Target, a bacterial GST C-terminal domain-containing protein: MERYHLQEWLNFITAELHKQFSPLFQSTTPAEYKETLKEKIGQRFDWVGHQLKGKDYLMGSTFTVADAYLFTMLTWTKHVGIDLARWPVLTAYQARVAARPKVREAMIAEGLIKQSDRVTA

Starting design, a 76-residue minibinder: SSSSDSDERLELFAEVAELFAEIIQDIENGNLEAAEESIKEIASRMSDEDDPEIKKMLKAMIALLKEIIEERRRRR

The two are predicted to dock like this:
Amino acid sequence: MERYHLQEWLNFITAELHKQFSPLFQSTTPAEYKETLKEKIGQRFDWVGHQLKGKDYLMGSTFTVADAYLFTMLTWTKHVGIDLARWPVLTAYQARVAARPKVREAMIAEGLIKQSDRVTA
Amino acid sequence: SSSSDSDERLELFAEVAELFAEIIQDIENGNLEAAEESIKEIASRMSDEDDPEIKKMLKAMIALLKEIIEERRRRR
């Protein structure tokens, strides 16, 4: 049962998020079409936010590959002109995934937790 | 003086997106060694990146995928 639900999440993220994001990364995509894609992604974010209410992760309390995939899609929003703050549940979810100990350990090992004050010349 | 730094960044995200999709598919198919090789490619692109916010994003993605691979190997 859980594998069946996981596969449904992976299929959804692939078809309804990732494939809709891909043309947003291309400058040659017509602006009207980009706006249509953003509207579709927004509707999918509405639905995902509702599914996440009362759950830490897509499958409940267990982090899975579906969450890694969704997290990636959410990190791309600011690079394609989608303001994730419009979906508070997803904003909180993104922060929750980013706060996982394995992510923090990787950041510390690379020296990335410390804020950079570097000035470019 | 027109710069296209935003075009390079979009191209990076498109390339990383393709690698990420391959990694997910490999993990689901049990091809964990292939997934790890693709993670190394993302790590190589991260080491070339100067923007600390993009490096944080890529490092988080890598850490999450490695965590999942570790769990899959423990279940064997």
């Amino acid at each position: 049962m859980e594998r069946y639900h996981l596969q449904e999440w992976l299929n959804f993220i692939t078809a309804e998020l990732h494939k809709q994001f891909s043309p947003l990364f291309q400058s040659t995509t017509p602006a009207e079409y980009k706006e249509t894609l953003k509207e579709k992604i927004g509707q999918r974010f509405d639905w995902v936010g509702h599914q996440l209410k009362g759950k830490d992760y897509l499958m409940g309390s267990t982090f899975t590959v579906a969450d890694a995939y969704l997290f990636t899609m959410l990190t791309w929003t600011k690079h394609v002109g989608i303001d994730l703050a419009r979906w508070p549940v997803l904003t909180a979810y993104q922060a929750r995934v980013a706060a996982r100990p394995k992510v923090r350990e990787a950041m510390i090992a690379e020296g990335l937790i410390k804020q950079s004050d570097r000035v470019t010349a | 003086s027109s710069s296209s730094d935003s075009d390079e960044r979009l191209e990076l995200f498109a390339e990383v997106a393709e690698l990420f999709a391959e990694i997910i598919q490999d993990i689901e198919n049990g091809n964990l060694e292939a997934a790890e090789e693709s993670i190394k490619e993302i790590a190589s692109r991260m080491s070339d990146e100067d923007d600390p916010e993009i490096k944080k994003m890529l490092k988080a993605m890598i850490a999450l995928l490695k965590e999942i691979i570790e769990e899959r190997r423990r279940r064997r």

The site was a largely helical, hydrophobic face of the target, running from Phe25, Trp76 and His79 across Phe71 and Val65 to Val103 and Met107, with charged Arg100, Lys102 and Glu110 alongside. The binder lay against it with its first and third helices. All structures and outcomes here were predicted by modelling, and none was verified by measurement. Substituted residues always belonged to the binder, and the residues they touched to the target.

The first step put phenylalanine in place of Leu10, threonine in place of Phe13, arginine in place of Glu28 and aspartate in place of Met61. Leu10 had touched the target's Phe25; Phe13 its Phe25, Trp76 and His79; Glu28 its Leu10 and Val65; and Met61 its Thr72. The set was predicted to be severely damaging. The binder could not be placed reliably, perhaps because polar groups had displaced hydrophobic ones.

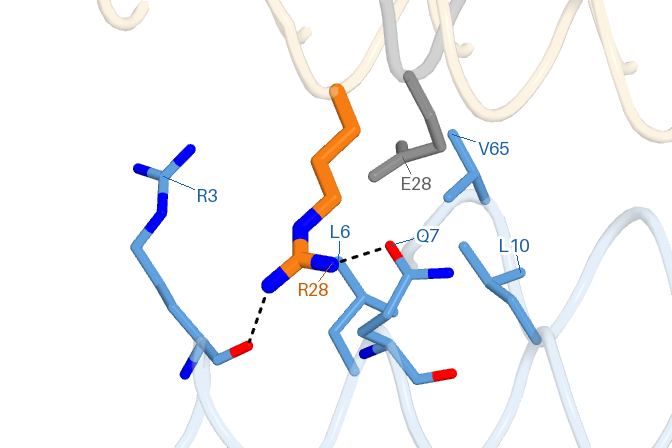
Arginine in place of Glu28 near the target's Leu10 and Val65, with the old side chain gray, the new one orange and target residues blue. Throughout, dashed lines are the polar contacts of just the one model drawn; the text follows the consensus of the predictions, so the two can differ.

Step two tried threonine in place of Lys59 and leucine in place of Ala63. The lysine had lain along the target's Ala106, Met107 and Leu112 and formed a salt bridge with Glu110, while the alanine touched Val103. Computed binding went down. Leu63 added Ala106, but Thr59 kept only Leu112, probably being too short to span the patch.

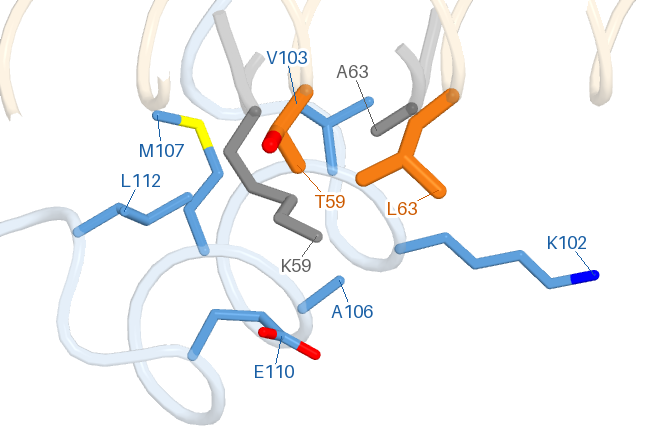
Threonine in place of Lys59 and leucine in place of Ala63, with the target's Val103, Ala106, Met107, Glu110 and Leu112.

Next came methionine in place of Phe20, leucine in place of Ile24, threonine in place of Glu28 and histidine in place of Lys59. Phe20 had covered the target's Ala68, Tyr69 and Thr72, and Ile24 its Val65 and Tyr69; the others sat as before. This design was predicted to bind more weakly. Leu24 kept its partners, but Met20 lost Ala68, Thr28 lost Val65, and His59 lost Ala106, Met107 and the salt bridge, suggesting cumulative erosion of the interface.

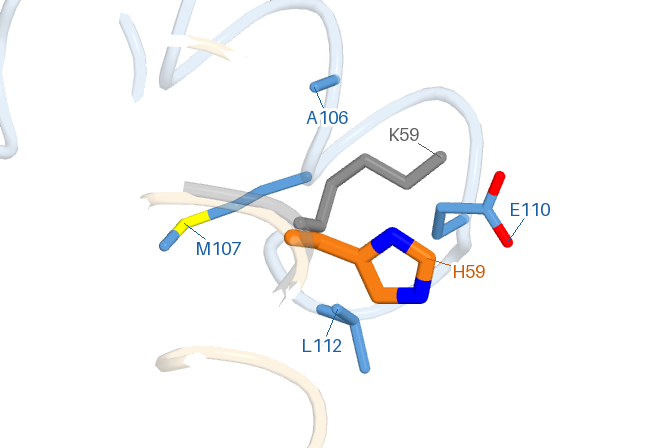
Histidine in place of Lys59, beside the target's Ala106, Met107, Glu110 and Leu112.

Step four placed isoleucine in place of Phe13, from the target's aromatic cluster of Phe25, Trp76 and His79, and serine in place of Met57, which had rested on Thr75. The modelled interaction got much stronger, and this became the current lead. Ile13 kept the cluster, while Ser57 only brushed the target. The binder's Val16 now reached Trp76, its Met61 reached Thr75, and its Glu18 hydrogen-bonded to His18. Smaller side chains may have let the helices settle closer, though neither substitution was tested alone.

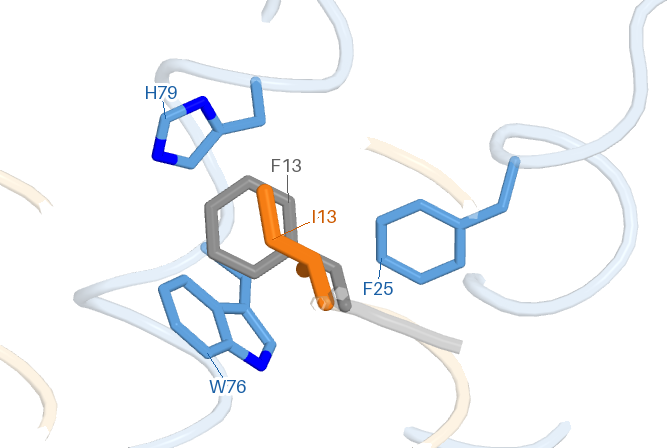
Isoleucine in place of Phe13, among the target's Phe25, Trp76 and His79.

Step five used arginine in place of Lys56, which touched the target's Met107, and serine in place of Glu67, which formed a salt bridge with Arg100 and lay against Lys102. Computed binding fell sharply. The binder shifted, Arg56 moved to Leu112, and the first helix lost contacts with the aromatic cluster. Ser67 touched Lys102 and Val103 but could not pair with Arg100, a plausible cause.

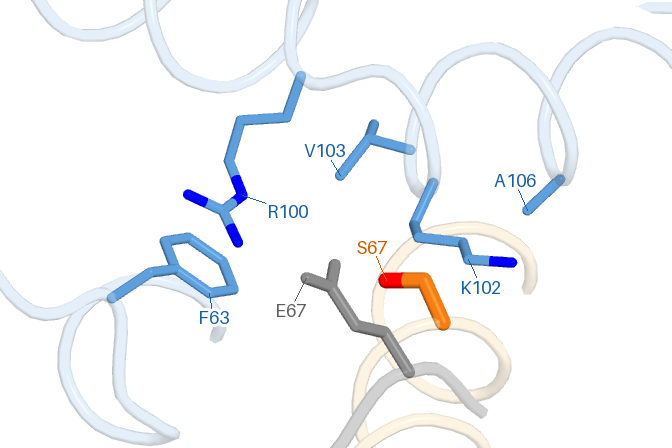
Serine in place of Glu67, near the target's Arg100, Lys102 and Val103.

Step six brought lysine in place of Ile13, in the aromatic cluster, and methionine in place of Ala21, which grazed the target's His18 and Tyr69. The pair was predicted to bind far more weakly. Met21 found Thr14, but Lys13 and the binder's Val16 both lost Trp76. A charged amine probably suited this hydrophobic spot poorly.

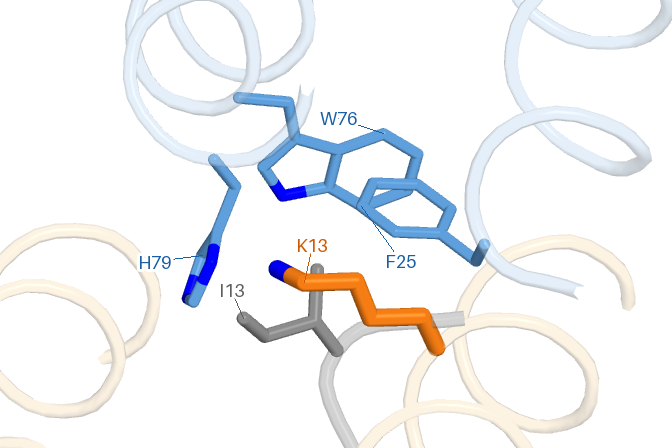
Lysine in place of Ile13, with the target's Phe25, Trp76 and His79.

Step seven combined glycine in place of Ala14, aspartate in place of Glu53, arginine in place of Lys56 and glutamine in place of Lys59. Ala14 had touched the target's Phe25, both lysines had touched Met107, and Glu53 and Lys59 had formed salt bridges with Lys78 and Glu110, respectively. The combination was predicted to be advantageous and became the current lead, keeping Ile13 and Ser57. Gly14 and Asp53 made only faint contact, but Arg56 covered Met107 and Leu112, and Gln59 covered those plus Ala106 and Glu110. Broader packing may have outweighed the lost salt bridges.

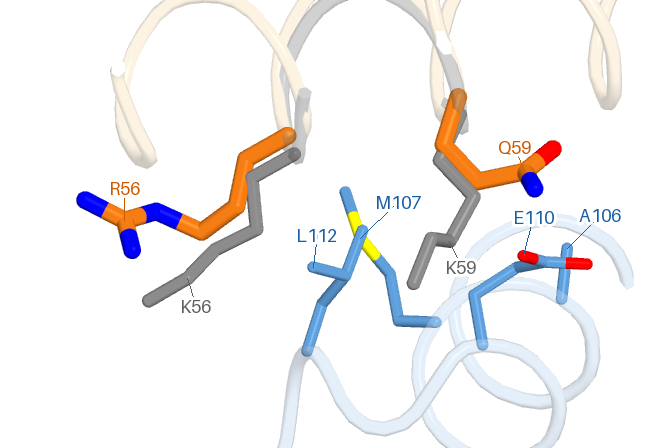
Glutamine in place of Lys59 and arginine in place of Lys56, against the target's Ala106, Met107, Glu110 and Leu112.

Step eight tested leucine in place of Ile13, methionine in place of Ala17, glutamate in place of Asp53 and glycine in place of Leu64. Ile13 sat in the cluster, Ala17 on the target's His18 and Asp53 near Lys78, while Leu64 filled a pocket of Phe63, Ala68, Phe71, Val97 and Val103. The modelled interaction got much weaker. Leu13 kept its partners, Met17 gained several and Glu53 restored its salt bridge. Gly64, however, left the pocket nearly empty and may have loosened its helix.

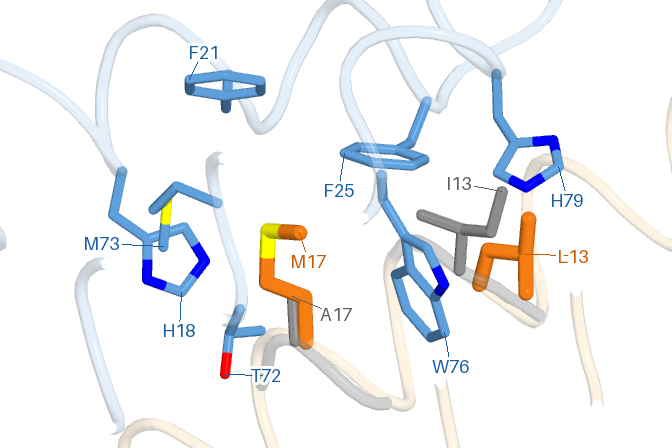
Methionine in place of Ala17 and leucine in place of Ile13, with the target's His18, Phe25, Met73, Trp76 and His79.

Step nine introduced glutamate in place of Arg9, isoleucine in place of Glu11, and tryptophan in place of both Leu58 and Gln59. The first two had skimmed the target's His79 and Phe25, respectively; Leu58 had touched Trp76, and Gln59 the Met107 patch. Computed binding dropped steeply. Trp58 hardly met Trp76, Trp59 lost Ala106 and Met107, and the binder's Phe20 lost Ala68 and Tyr69. The large rings likely fitted badly.

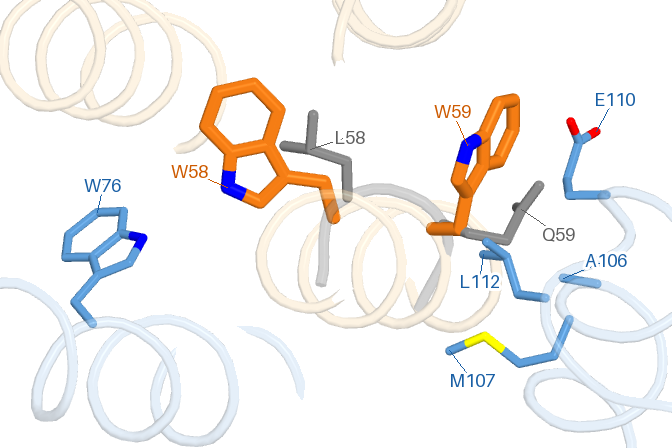
Tryptophan in place of Gln59 and Leu58, with the target's Trp76, Met107, Glu110 and Leu112.

Step ten had glutamine in place of Asp53, isoleucine in place of Gln59, leucine in place of Glu67 and alanine in place of Arg72. Asp53 and Arg72 had lightly touched the target's Lys78 and Val65, respectively; Gln59 spanned its patch and Glu67 paired with Arg100. These were predicted to be highly damaging. Gln53 and Ala72 had no lasting contact, Ile59 lost Ala106 and Met107, and Leu67 gave up the salt bridge. Extra hydrophobicity apparently could not replace reach and charge.

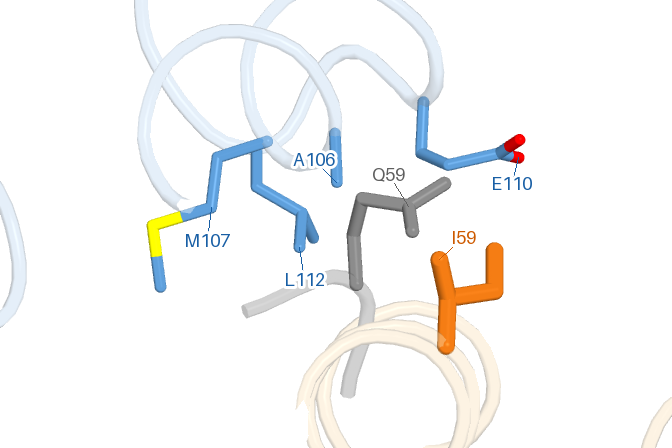
Isoleucine in place of Gln59, beside the target's Ala106, Met107, Glu110 and Leu112.

Step eleven set leucine in place of Ala60, which faced the target's Phe71, and aspartate in place of Glu67, the partner of Arg100. The design was predicted to bind much more weakly. Asp67 kept the salt bridge, whereas Leu60 traded Phe71 for Met107 and the first helix lost contacts. There was probably too little room for leucine.

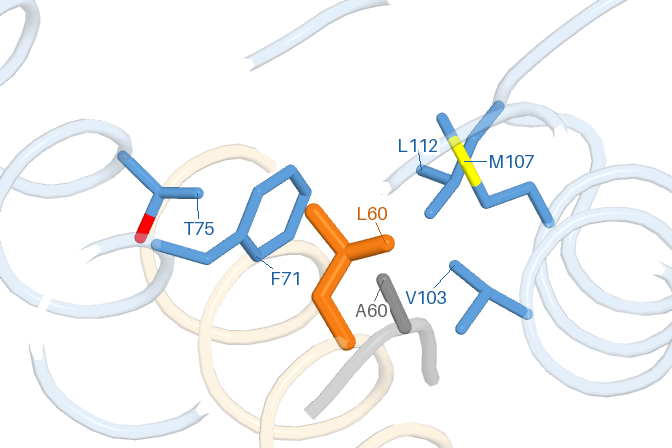
Leucine in place of Ala60, near the target's Phe71 and Met107.

Step twelve took glycine in place of Ala17, valine in place of both Phe20 and Ile68, and lysine in place of Glu70. Ala17 had touched the target's His18; Phe20 its Ala68, Tyr69 and Thr72; and Ile68 its Phe63 and Val65. Glu70 had formed a salt bridge with Lys102. The changes were predicted to be tolerated, with no clear gain, and the current lead stayed. Val68 kept its partners, but Val20 held only Thr72 and Lys70 sat near the like-charged Lys102. The contacts did not explain why this cost so little.

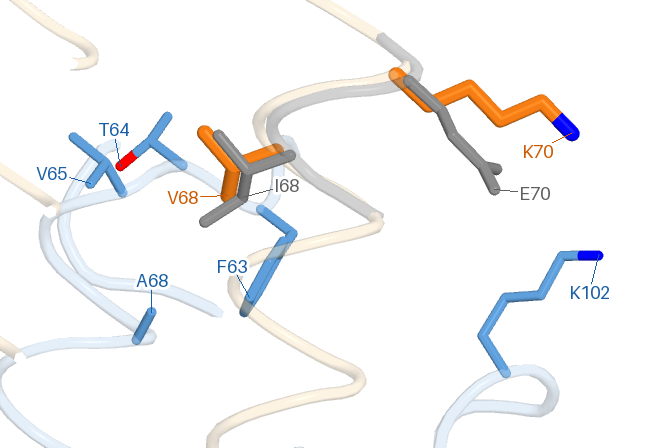
Valine in place of Ile68 and lysine in place of Glu70, with the target's Phe63, Val65 and Lys102.

Step thirteen paired leucine in place of Ala21, which touched the target's Tyr69, with lysine in place of Glu67, next to Arg100 and Lys102. Computed binding went far down. No dependable arrangement emerged; repulsion between Lys67 and its basic neighbours was a likely contributor.

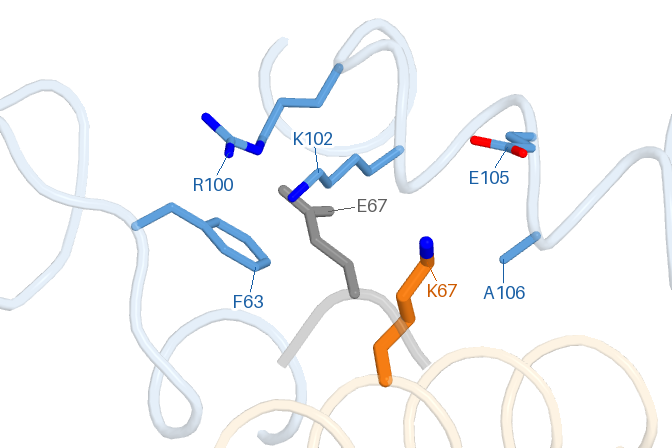
Lysine in place of Glu67, near the target's Arg100 and Lys102.

Step fourteen involved tyrosine in place of Leu10, aspartate in place of Glu28, isoleucine in place of Ala60 and asparagine in place of Glu67. The old residues had met, in order, the target's Phe25, its Leu10 and Val65, its Phe71, and its Arg100 and Lys102. The modelled interaction became far weaker. The binder's position was too uncertain to read contacts, though bulk at 60 and lost charge at 67 echoed earlier losses.

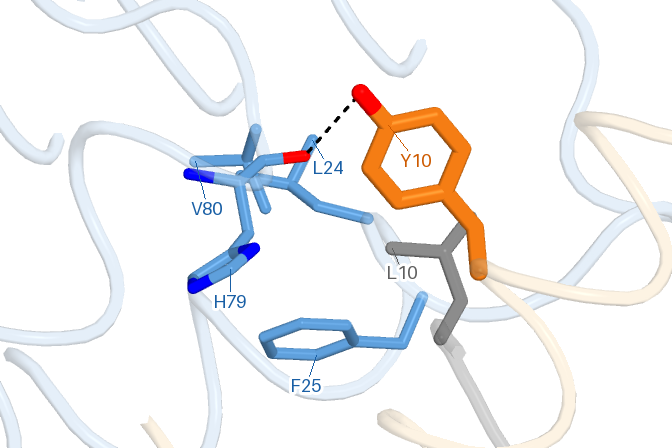
Tyrosine in place of Leu10, near the target's Leu24, Phe25 and His79.

Step fifteen put lysine in place of Arg9, valine in place of Leu64, aspartate in place of Glu67 and serine in place of Glu70. Arg9 had grazed the target's His79, Leu64 had filled the pocket, and the glutamates had paired with Arg100 and Lys102. Computed binding was essentially unchanged, and the current lead remained. Val64 still touched Ala68 and Phe71, and Asp67 kept Arg100, while Ser70 gave up its salt bridge. This suggested that the charge at 67 mattered more than that at 70, and pointed to Leu60 as the problem in step eleven.

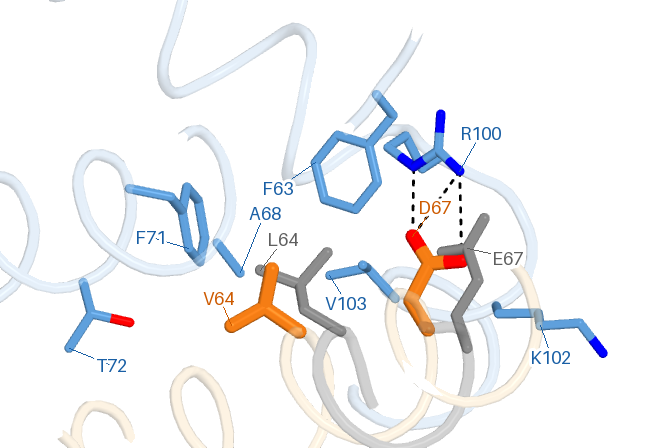
Valine in place of Leu64 and aspartate in place of Glu67, with the target's Ala68, Phe71, Arg100 and Lys102.

Step sixteen tried threonine in place of Phe20, isoleucine in place of Leu58, aspartate in place of Ala63 and lysine in place of Glu67. Their predecessors had touched the target's Tyr69 region, Trp76, Val103 and Arg100, respectively. The set was predicted to be very damaging. The model found no trustworthy placement, plausibly because the charge at 67 was reversed again and an acid was introduced beside Val103.

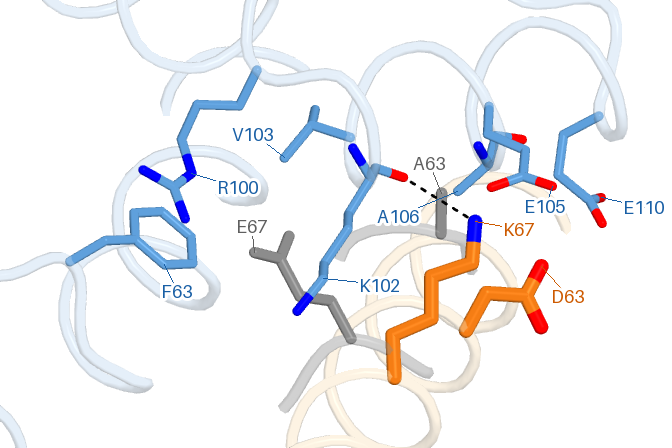
Lysine in place of Glu67 and aspartate in place of Ala63, with the target's Arg100, Lys102 and Val103.

Step seventeen used valine in place of Leu10, tyrosine in place of Glu11, methionine in place of Ala60 and leucine in place of Ile68. Leu10 and, faintly, Glu11 had touched the target's Phe25, Ala60 its Phe71, and Ile68 its Phe63 and Val65. Computed binding went down substantially. Met60 kept Phe71, but the binder moved, Leu68 exchanged Phe63 for Thr64, and the binder's Ile13 lost His79. Bulk at 60 may again have pushed the helices out of position.

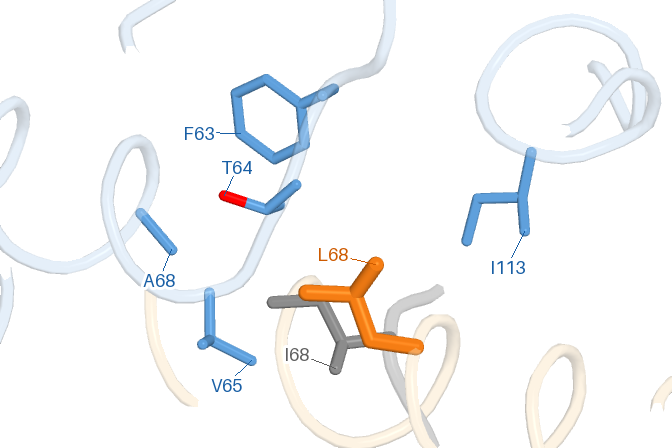
Leucine in place of Ile68, with the target's Phe63, Thr64 and Val65.

Step eighteen placed glutamate in place of both Arg9 and Ile13, asparagine in place of Gln59 and glutamine in place of Arg72. The arginines had been marginal contacts, Ile13 had occupied the aromatic cluster and Gln59 had spanned the Met107 patch. The design was predicted to bind far more weakly. In a shifted complex, Glu13 left the cluster to hydrogen-bond with the target's Ser22, and Asn59 held only Glu110, also by a hydrogen bond. These bonds probably could not repay the lost packing.

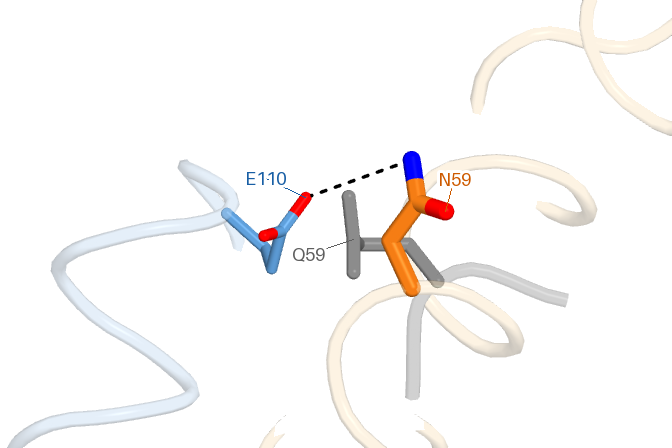
Asparagine in place of Gln59 beside the target's Glu110, with the old binder laid onto the new pose.

The best design overall came from step seven, carrying Ile13, Gly14, Asp53, Arg56, Ser57 and Gln59. It was predicted to bind much more tightly than the start, with a confidently modelled interface.

Final design: SSSSDSDERLELIGEVAELFAEIIQDIENGNLEAAEESIKEIASRMSDEDDPDIKRSLQAMIALLKEIIEERRRRR

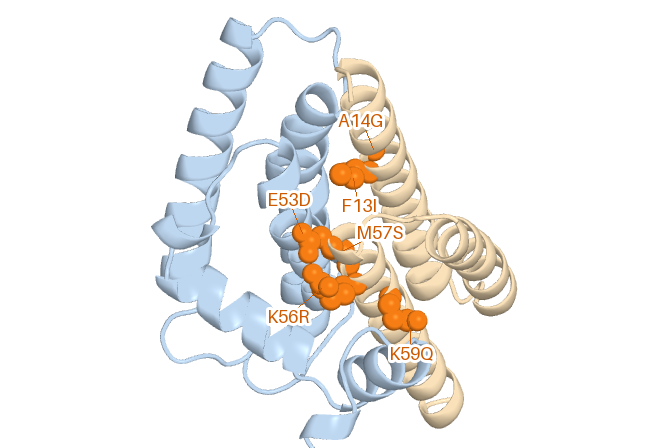
The final complex, with the target pale blue, the binder pale orange and side chains that differ from the start as orange spheres.

Although substitutions always came in groups, the predictions favored a consistent pattern. Binder position 13 did best with a compact hydrophobe, isoleucine, against the target's Phe25, Trp76 and His79. Position 64 called for leucine or valine by Phe71, with a small alanine at 60. Position 67 called for glutamate or aspartate facing Arg100. Long, flexible side chains, arginine at 56 and glutamine at 59, suited the Met107 and Leu112 patch, while hydrophobes at 20, 24 and 68 covered the surface around Val65 and Tyr69. The salt bridges from 53, 59 and 70 appeared dispensable. The predictions disfavored polar or charged residues at 13, bulk at 60, glycine at 64, a neutral or positive residue at 67, and side chains at 59 that failed to reach the target's Met107.